# Tuning a helical minibinder against ribosomal protein uL6m

The starting design is a 63-residue minibinder with three helices. It sits against a mostly helical surface of its target, the large ribosomal subunit protein uL6m from Saccharomycetales.

Target sequence: MSFIQRRLLSQTLFLRSQVGSLPLYISPEVQVSINALSMPRIIRKGRTSMNISQNITVKGPKGELSVEVPDFLHLDKDEKHGKINVTVQNSEDKHQRSMWGTVRSLINNHIIGVTEGHLAVLRFVGTGYRAQLENDGKFVNVKVGASIKQGLDVPEGIVVKTPAPTSLIIEGCNKQQVLLFAAKLRKFHPPEPYKGKGIYVNDETIKLKDKKIK

Starting design: MTEEEIYDLLDKFAEEEGDDPNMDDDEIQNMVLKFILQNPGVSLDEFTYLLYYFRLYYLDKYQ

In silico complex, binder last:
Amino acid sequence: MSFIQRRLLSQTLFLRSQVGSLPLYISPEVQVSINALSMPRIIRKGRTSMNISQNITVKGPKGELSVEVPDFLHLDKDEKHGKINVTVQNSEDKHQRSMWGTVRSLINNHIIGVTEGHLAVLRFVGTGYRAQLENDGKFVNVKVGASIKQGLDVPEGIVVKTPAPTSLIIEGCNKQQVLLFAAKLRKFHPPEPYKGKGIYVNDETIKLKDKKIK
Amino acid sequence: MTEEEIYDLLDKFAEEEGDDPNMDDDEIQNMVLKFILQNPGVSLDEFTYLLYYFRLYYLDKYQ
Repeated sequence: MSFIQRRLLSQTLFLRSQVGSLPLYISPEVQVSINALSMPRIIRKGRTSMNISQNITVKGPKGELSVEVPDFLHLDKDEKHGKINVTVQNSEDKHQRSMWGTVRSLINNHIIGVTEGHLAVLRFVGTGYRAQLENDGKFVNVKVGASIKQGLDVPEGIVVKTPAPTSLIIEGCNKQQVLLFAAKLRKFHPPEPYKGKGIYVNDETIKLKDKKIK
Repeated sequence: MTEEEIYDLLDKFAEEEGDDPNMDDDEIQNMVLKFILQNPGVSLDEFTYLLYYFRLYYLDKYQ
């Protein structure tokens, strides 16, 4: 029995998202297209199945990204006004509403990613804590008090910069890839609750424990 | 991760962070980031999957 099922007792509130009513705005240098997949597949999401049958491609000056979507998801393009509406076949179905929000959010992030790019900023807090780029920027060495060498290879599509020893900038077109790489680096030393030492992502803050002197 | 494991982690995460039925899309993405920071072993495909599950979780809760 999941805790989620017990929390479904409150059905008086409506989510703020409005399916099919929130257009995405595209700049002239971005092309968004949707094409059938050559090899559609059926996947299970919860108690429902979805036919993943279409590929949405977002192409811009910095690159090209894609997302595979179910057969019930549609794009209504208004190229004259630079708008795209994401719609679904049945807006009363919670699985389709959830997929609508997910796909809309991913397309928006891809539009921004292929034009402006996405970034994450890591802050190294603690005496001697820092990042060093090695292997011509292809490996991030993480110095956070460990006696062993720690770090990660920089994946394709990601560029890393160190404007200062205690600051690391992660850039890329795919926002999820950028954030995931940031999270993996943070795992080497998450912020600790007594002195606040560790690796912070973006505007992350922590609450220090009242009993740190114990 | 299995679907059951994801929902169990979401239940635990929601208890710790609290529920807000009025979260917009940006707030949902920030909650998913917080979840990923606590569970960084997920893949890129799983990150996309979590965006879907977070929205489904709140729709199930407040529908």

The binder's third helix makes much of the contact. Its Leu44, Phe47 and Leu51 gather around target Gln176, while its Tyr52, Arg55 and Leu56 follow the target helix from Lys94 to Thr102. From the second helix, Gln29 hydrogen-bonds to target Ser105 and Asn109, and Leu33 and Leu37 cover a patch that includes target Leu179 and Val201.

All structures and binding outcomes here are computed predictions, and none has been measured. Each round mutates the best design so far, called the baseline.

## Round 1: D24R

What happens to binding in the D24R variant?

Prediction: It likely stays put. Binder position 24 lies in a loop, where neither aspartate nor arginine keeps a lasting contact with the target. The binder shifts, but reversing this charge brings no apparent benefit, so the baseline is unchanged.

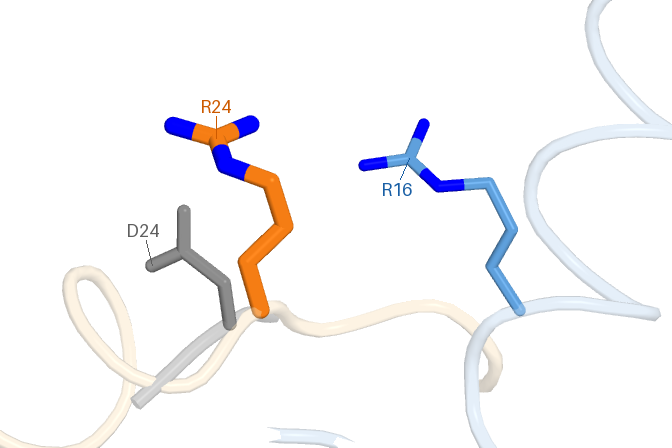
D24R near target Arg16, with the old side chain in gray, the new one in orange and target residues in blue. Throughout, dashed lines are the polar contacts of just the one model drawn; the text goes by what most predictions agree on, which may be fewer bonds.

## Round 2: N22E

Would ordering N22E give me a better binder than I have now?

Prediction: No, an equivalent binder. Asn22, in the same binder loop, has no consistent partner. Glutamate could in principle pair with target Arg16, but it only grazes that residue in a shifted pose. The starting design remains the baseline.

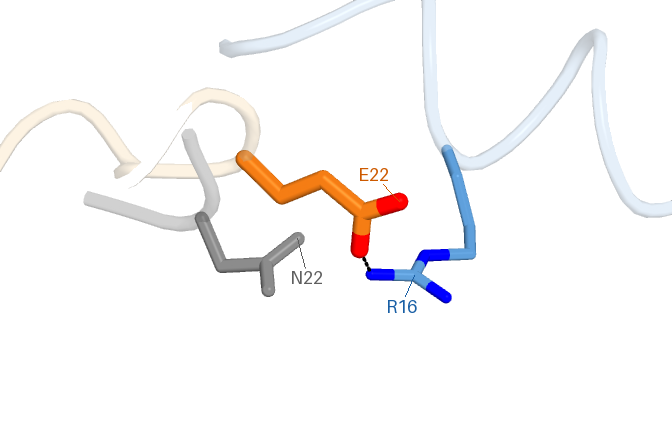
N22E shown with target Arg16.

## Round 3: T48V

Quick sanity check on T48V: gain, loss, or wash?

Prediction: A large gain. In the binder's third helix, both threonine and valine make only light contact with target Thr102 and Leu106. Valine trades a hydroxyl for a methyl group, which may suit the greasy neighborhood of that leucine better.

The binder also resettles. Its Phe47 reaches target Leu180, and its Asp25 exchanges a salt bridge with target Arg104 for a hydrogen bond to Ser105, so the benefit may extend beyond the mutated site. T48V joins the baseline.

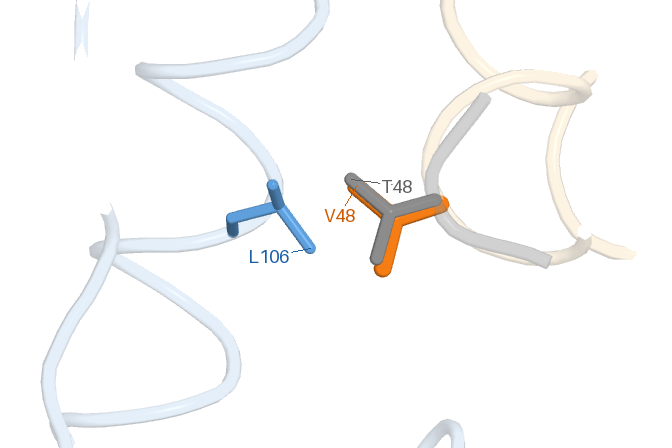
T48V beside target Leu106.

## Round 4: F47Q

What happens to binding with F47Q?

Prediction: It likely goes down. Phe47, on the binder's third helix, rests against target Gln176, Leu179 and Leu180. Glutamine stays against Gln176 and hydrogen-bonds to its backbone, but lets go of both leucines. The polar bond apparently cannot replace the ring's hydrophobic coverage, and Phe47 stays.

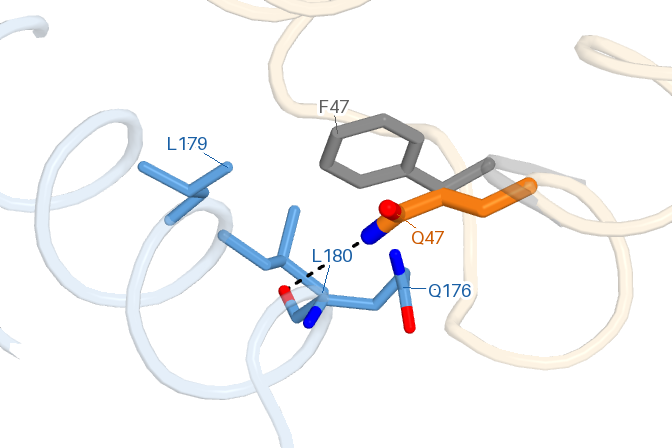
F47Q with target Gln176, Leu179 and Leu180.

## Round 5: L51K

Would L51K give me a better binder than the baseline?

Prediction: No, a much worse binder. One helical turn along, binder Leu51 fits against target Leu106 and Gln176. Lysine merely brushes target Thr102, Ser105, Asn109 and Gln176. It probably sacrifices snug packing while bringing an unpaired charge into the interface. The baseline keeps leucine.

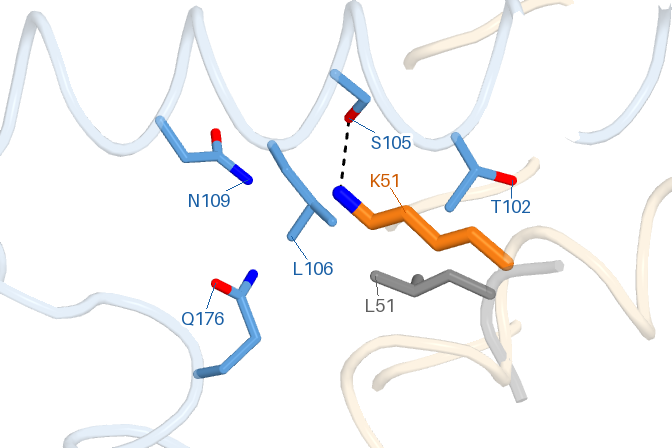
L51K among target Thr102, Ser105, Leu106, Asn109 and Gln176.

## Round 6: S43K

Quick check on S43K: gain, loss, or wash?

Prediction: A large loss. Ser43, in the loop before the binder's third helix, only skims target Leu180, and lysine does the same. Among other rearrangements, binder Phe47 loses target Leu179 and binder Leu51 loses target Gln176. The cost may be indirect, since the contacts at position 43 do not explain it. Serine stays.

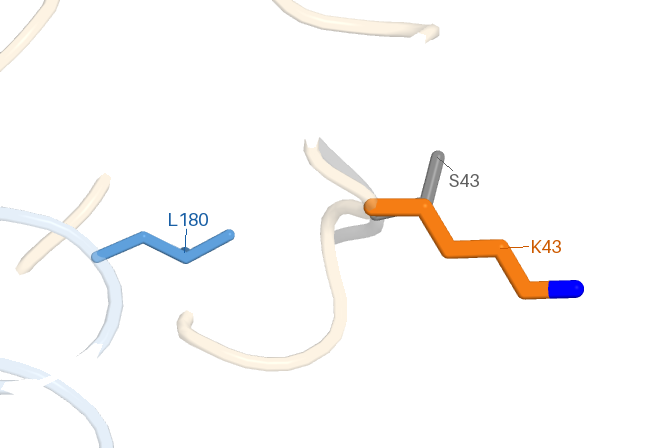
S43K next to target Leu180.

## Round 7: Y52N

What happens to binding in the Y52N variant?

Prediction: It likely goes down. Tyr52, on the binder's third helix, lies against target Met50, Ser98, Met99 and Thr102 and hydrogen-bonds to His95. Asparagine keeps several of these neighbors and forms hydrogen bonds of its own, but no longer reaches Met50 or His95, and the binder moves. Losing a large nonpolar surface is a plausible cause. The mutation is dropped.

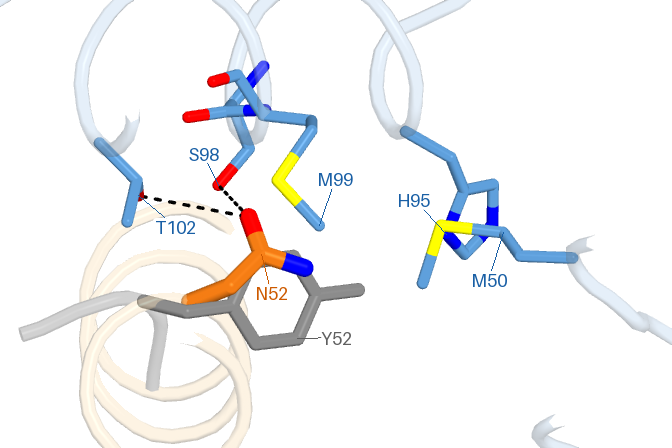
Y52N with target Met50, His95, Ser98, Met99 and Thr102.

## Round 8: Y52R

Would ordering Y52R get me a better binder?

Prediction: No, a far worse one. The variant has no reliable modelled placement on the target, so its contacts cannot be read. Arginine has plenty of length, but its charged tip may be a poor match for the target methionines that flank the tyrosine. The baseline holds.

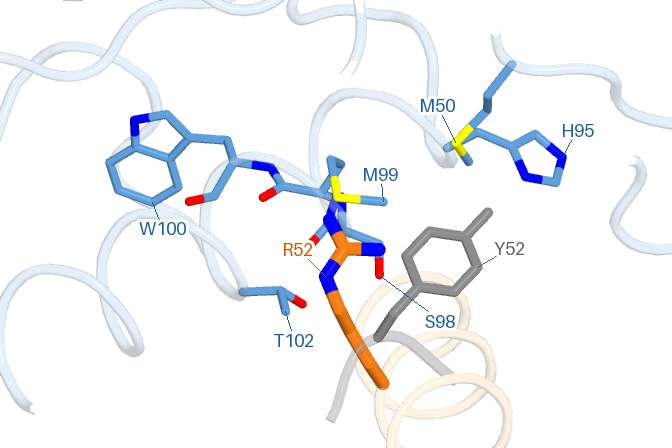
Y52R laid onto the baseline's pose, with target Met50, His95, Ser98, Met99, Trp100 and Thr102.

## Round 9: Y52K

Is Y52K a gain, a loss, or a wash?

Prediction: A large loss. As with arginine, no trustworthy bound arrangement emerges. Together, the two results suggest that the site around target Met50 and Met99 resists a positive charge. Binder Tyr52 is retained.

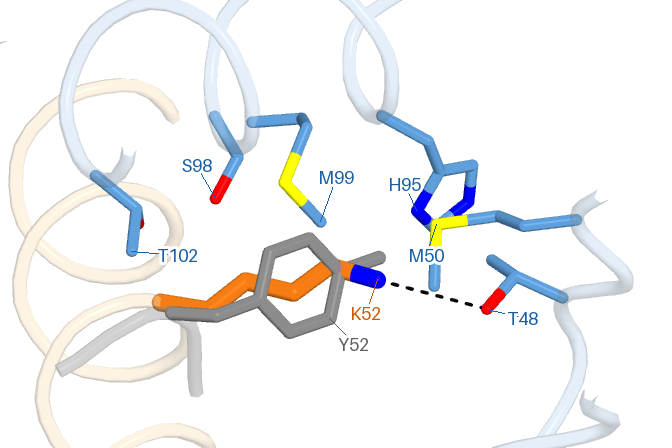
Y52K with target Thr48, Met50, His95, Ser98, Met99 and Thr102.

## Round 10: E3D/I36V/F47K/Y53R

What happens to binding when E3D/I36V/F47K/Y53R go in together?

Prediction: It likely drops sharply. In the binder's first helix, Asp3 lacks the hydrogen bond that Glu3 makes to the backbone of target Gly46. In the second, Val36 gives up isoleucine's faint contact with target Leu180 and Ala183. In the third, Lys47 loses target Leu179 and Leu180, and Arg53 only brushes target Lys45, where tyrosine packs.

The loss at position 47 echoes F47Q, but with simultaneous mutations and a shifted pose, no single change can take the blame. None is carried forward.

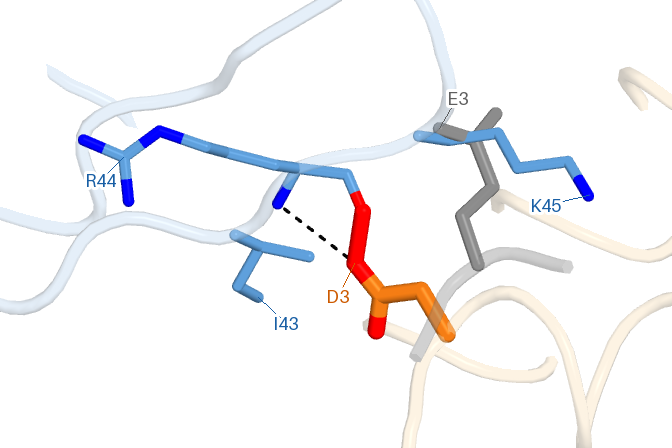
E3D with target Ile43, Arg44 and Lys45, the old binder laid onto the new pose.

## Round 11: I36F

Would I36F give me a better binder than I have now?

Prediction: No, a worse binder. Phenylalanine on the binder's second helix settles against target Leu180, which isoleucine hardly reaches. However, the pose changes: binder Phe47 leaves target Leu179, and binder Asp25 and Gln29 lose hydrogen bonds to target Ser105 and Lys175, respectively. The added bulk seems to cost more elsewhere than it earns locally, so Ile36 stays.

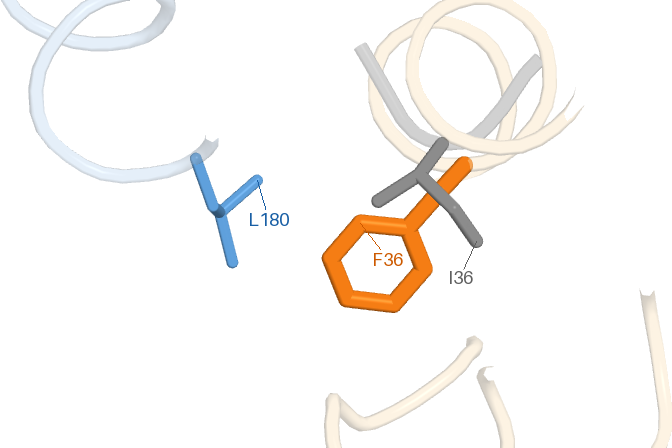
I36F beside target Leu180, the old binder laid onto the new pose.

## Round 12: L56F

Quick sanity check on L56F: gain, loss, or wash?

Prediction: Gain. Leu56, late in the binder's third helix, contacts target Lys94, His95 and Ser98. Phenylalanine instead spans His95 and Met50, whose ring and sulfur-containing side chain are plausible partners for an aromatic group.

The binder shifts too. Some hydrogen bonds disappear, while its Pro21 meets target Lys94 and Ser98 and its Asn22 bonds to target Arg97, which may also contribute. L56F joins T48V in the baseline.

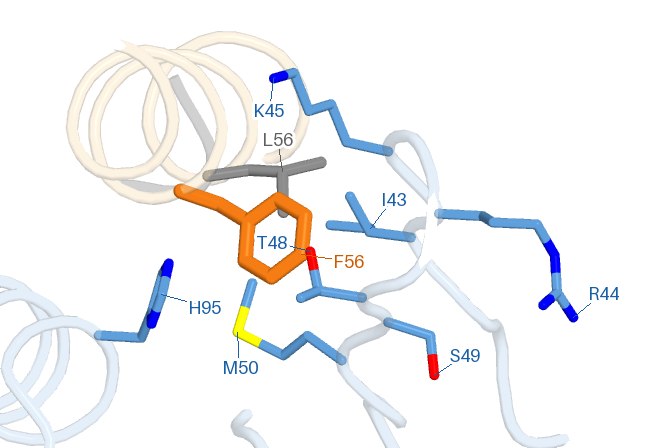
L56F with target residues including Lys45, Met50 and His95, the old binder laid onto the new pose.

## Round 13: A14V/D25E/L33F/Y57R

What happens to binding in the A14V/D25E/L33F/Y57R variant?

Prediction: It likely goes up. On the binder's second helix, Phe33 keeps leucine's contact with target Leu179 and adds Val201, while Glu25 preserves the hydrogen bond to target Ser105. Binder position 14, in the first helix, has no stable target contact before or after. In the third, Arg57 gives up tyrosine's packing against target Lys45.

As the pose adjusts, binder Gln29 and Leu37 regain hydrogen bonds to target Ser105 and Arg186, respectively, and the new loop contacts from round 12 vanish. Broader hydrophobic coverage by Phe33 is a tempting explanation, but no variant isolates it. All four mutations enter the baseline.

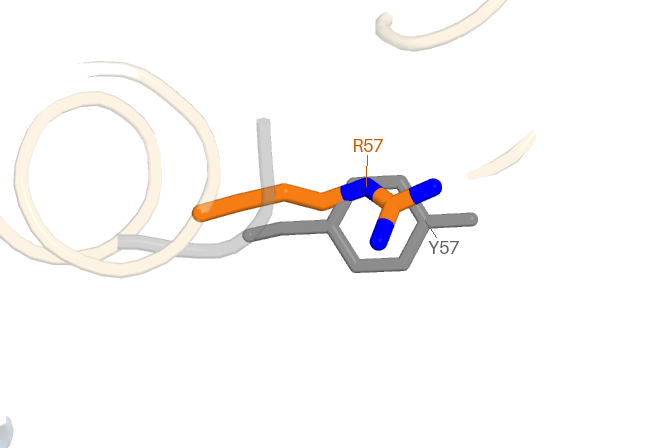
Y57R with the old binder laid onto the new pose and no target residue near enough to draw.

## Round 14: Y52L

Would ordering Y52L improve on the baseline?

Prediction: No, it gives an equivalent binder. Leucine keeps tyrosine's packing against target Met99 and Thr102, while losing Met50, Ser98 and the hydrogen bond to His95. Although the baseline has changed since the asparagine, arginine and lysine variants, the comparison suggests that hydrophobic bulk matters more here than the hydroxyl or the ring itself. Tyr52 stays.

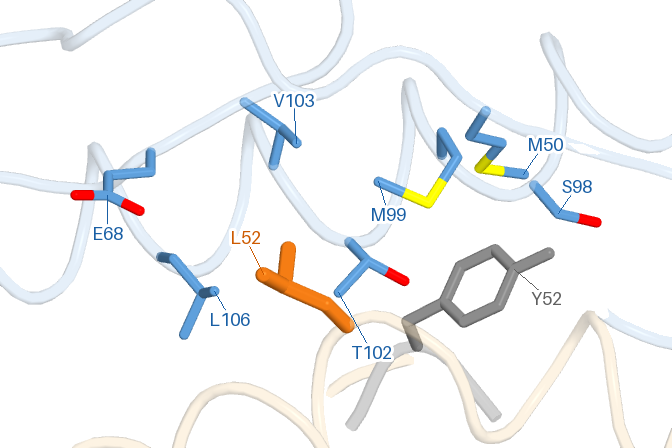
Y52L with target residues including Met50, Ser98, Met99 and Thr102.

## Round 15: Q29E

Quick check on Q29E: gain, loss, or wash?

Prediction: Wash. Gln29, on the binder's second helix, hydrogen-bonds to target Ser105, Asn109 and Lys175. Glutamate keeps those partners and forms a salt bridge with the lysine, but binder Glu25 loses its bond to target Ser105. The changes may cancel, and the baseline keeps glutamine.

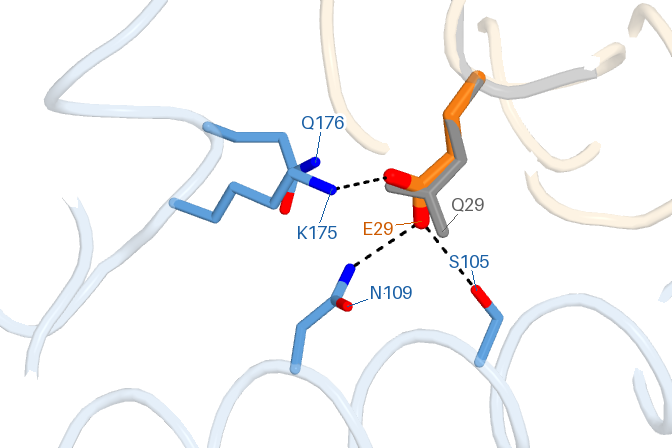
Q29E with target Ser105, Asn109, Lys175 and Gln176.

## The resulting design

The best design overall comes from round 13 and carries A14V/D25E/L33F/T48V/L56F/Y57R. It is predicted to bind far better than the starting design, with a confidently modelled interface.

Final sequence: MTEEEIYDLLDKFVEEEGDDPNMDEDEIQNMVFKFILQNPGVSLDEFVYLLYYFRFRYLDKYQ

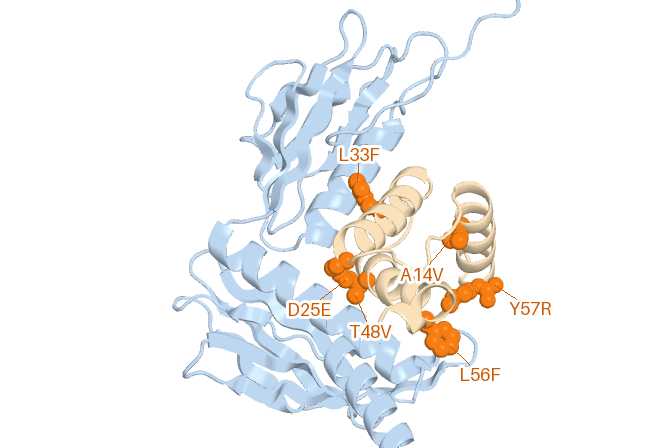
The whole final complex, with the target in pale blue, the binder in pale orange and side chains that differ from the start as orange spheres.

## What this target wants from a binder

The predictions favor a hydrophobic face on the binder's third helix: phenylalanine at 47 for target Leu179 and Leu180, valine at 48 near target Leu106, and leucine at 51 against target Gln176. Binder position 52 suits tyrosine or leucine against target Met99, and position 56 favors phenylalanine beside target His95.

The second helix adds nonpolar cover, with Phe33 and Leu37 over target Val201, though neither is tested alone. It also serves the polar patch of target Ser105, Asn109 and Lys175, where glutamine and glutamate at binder position 29 do about equally well.

The predictions argue against glutamine at binder position 47, asparagine or a positive charge at 52, lysine at 43 or 51, and phenylalanine at 36. The charge changes tried at loop positions 22 and 24 offer little. Across these rounds, an added contact alone is no guarantee of better predicted binding, so weigh each against what the rest of the interface gives up.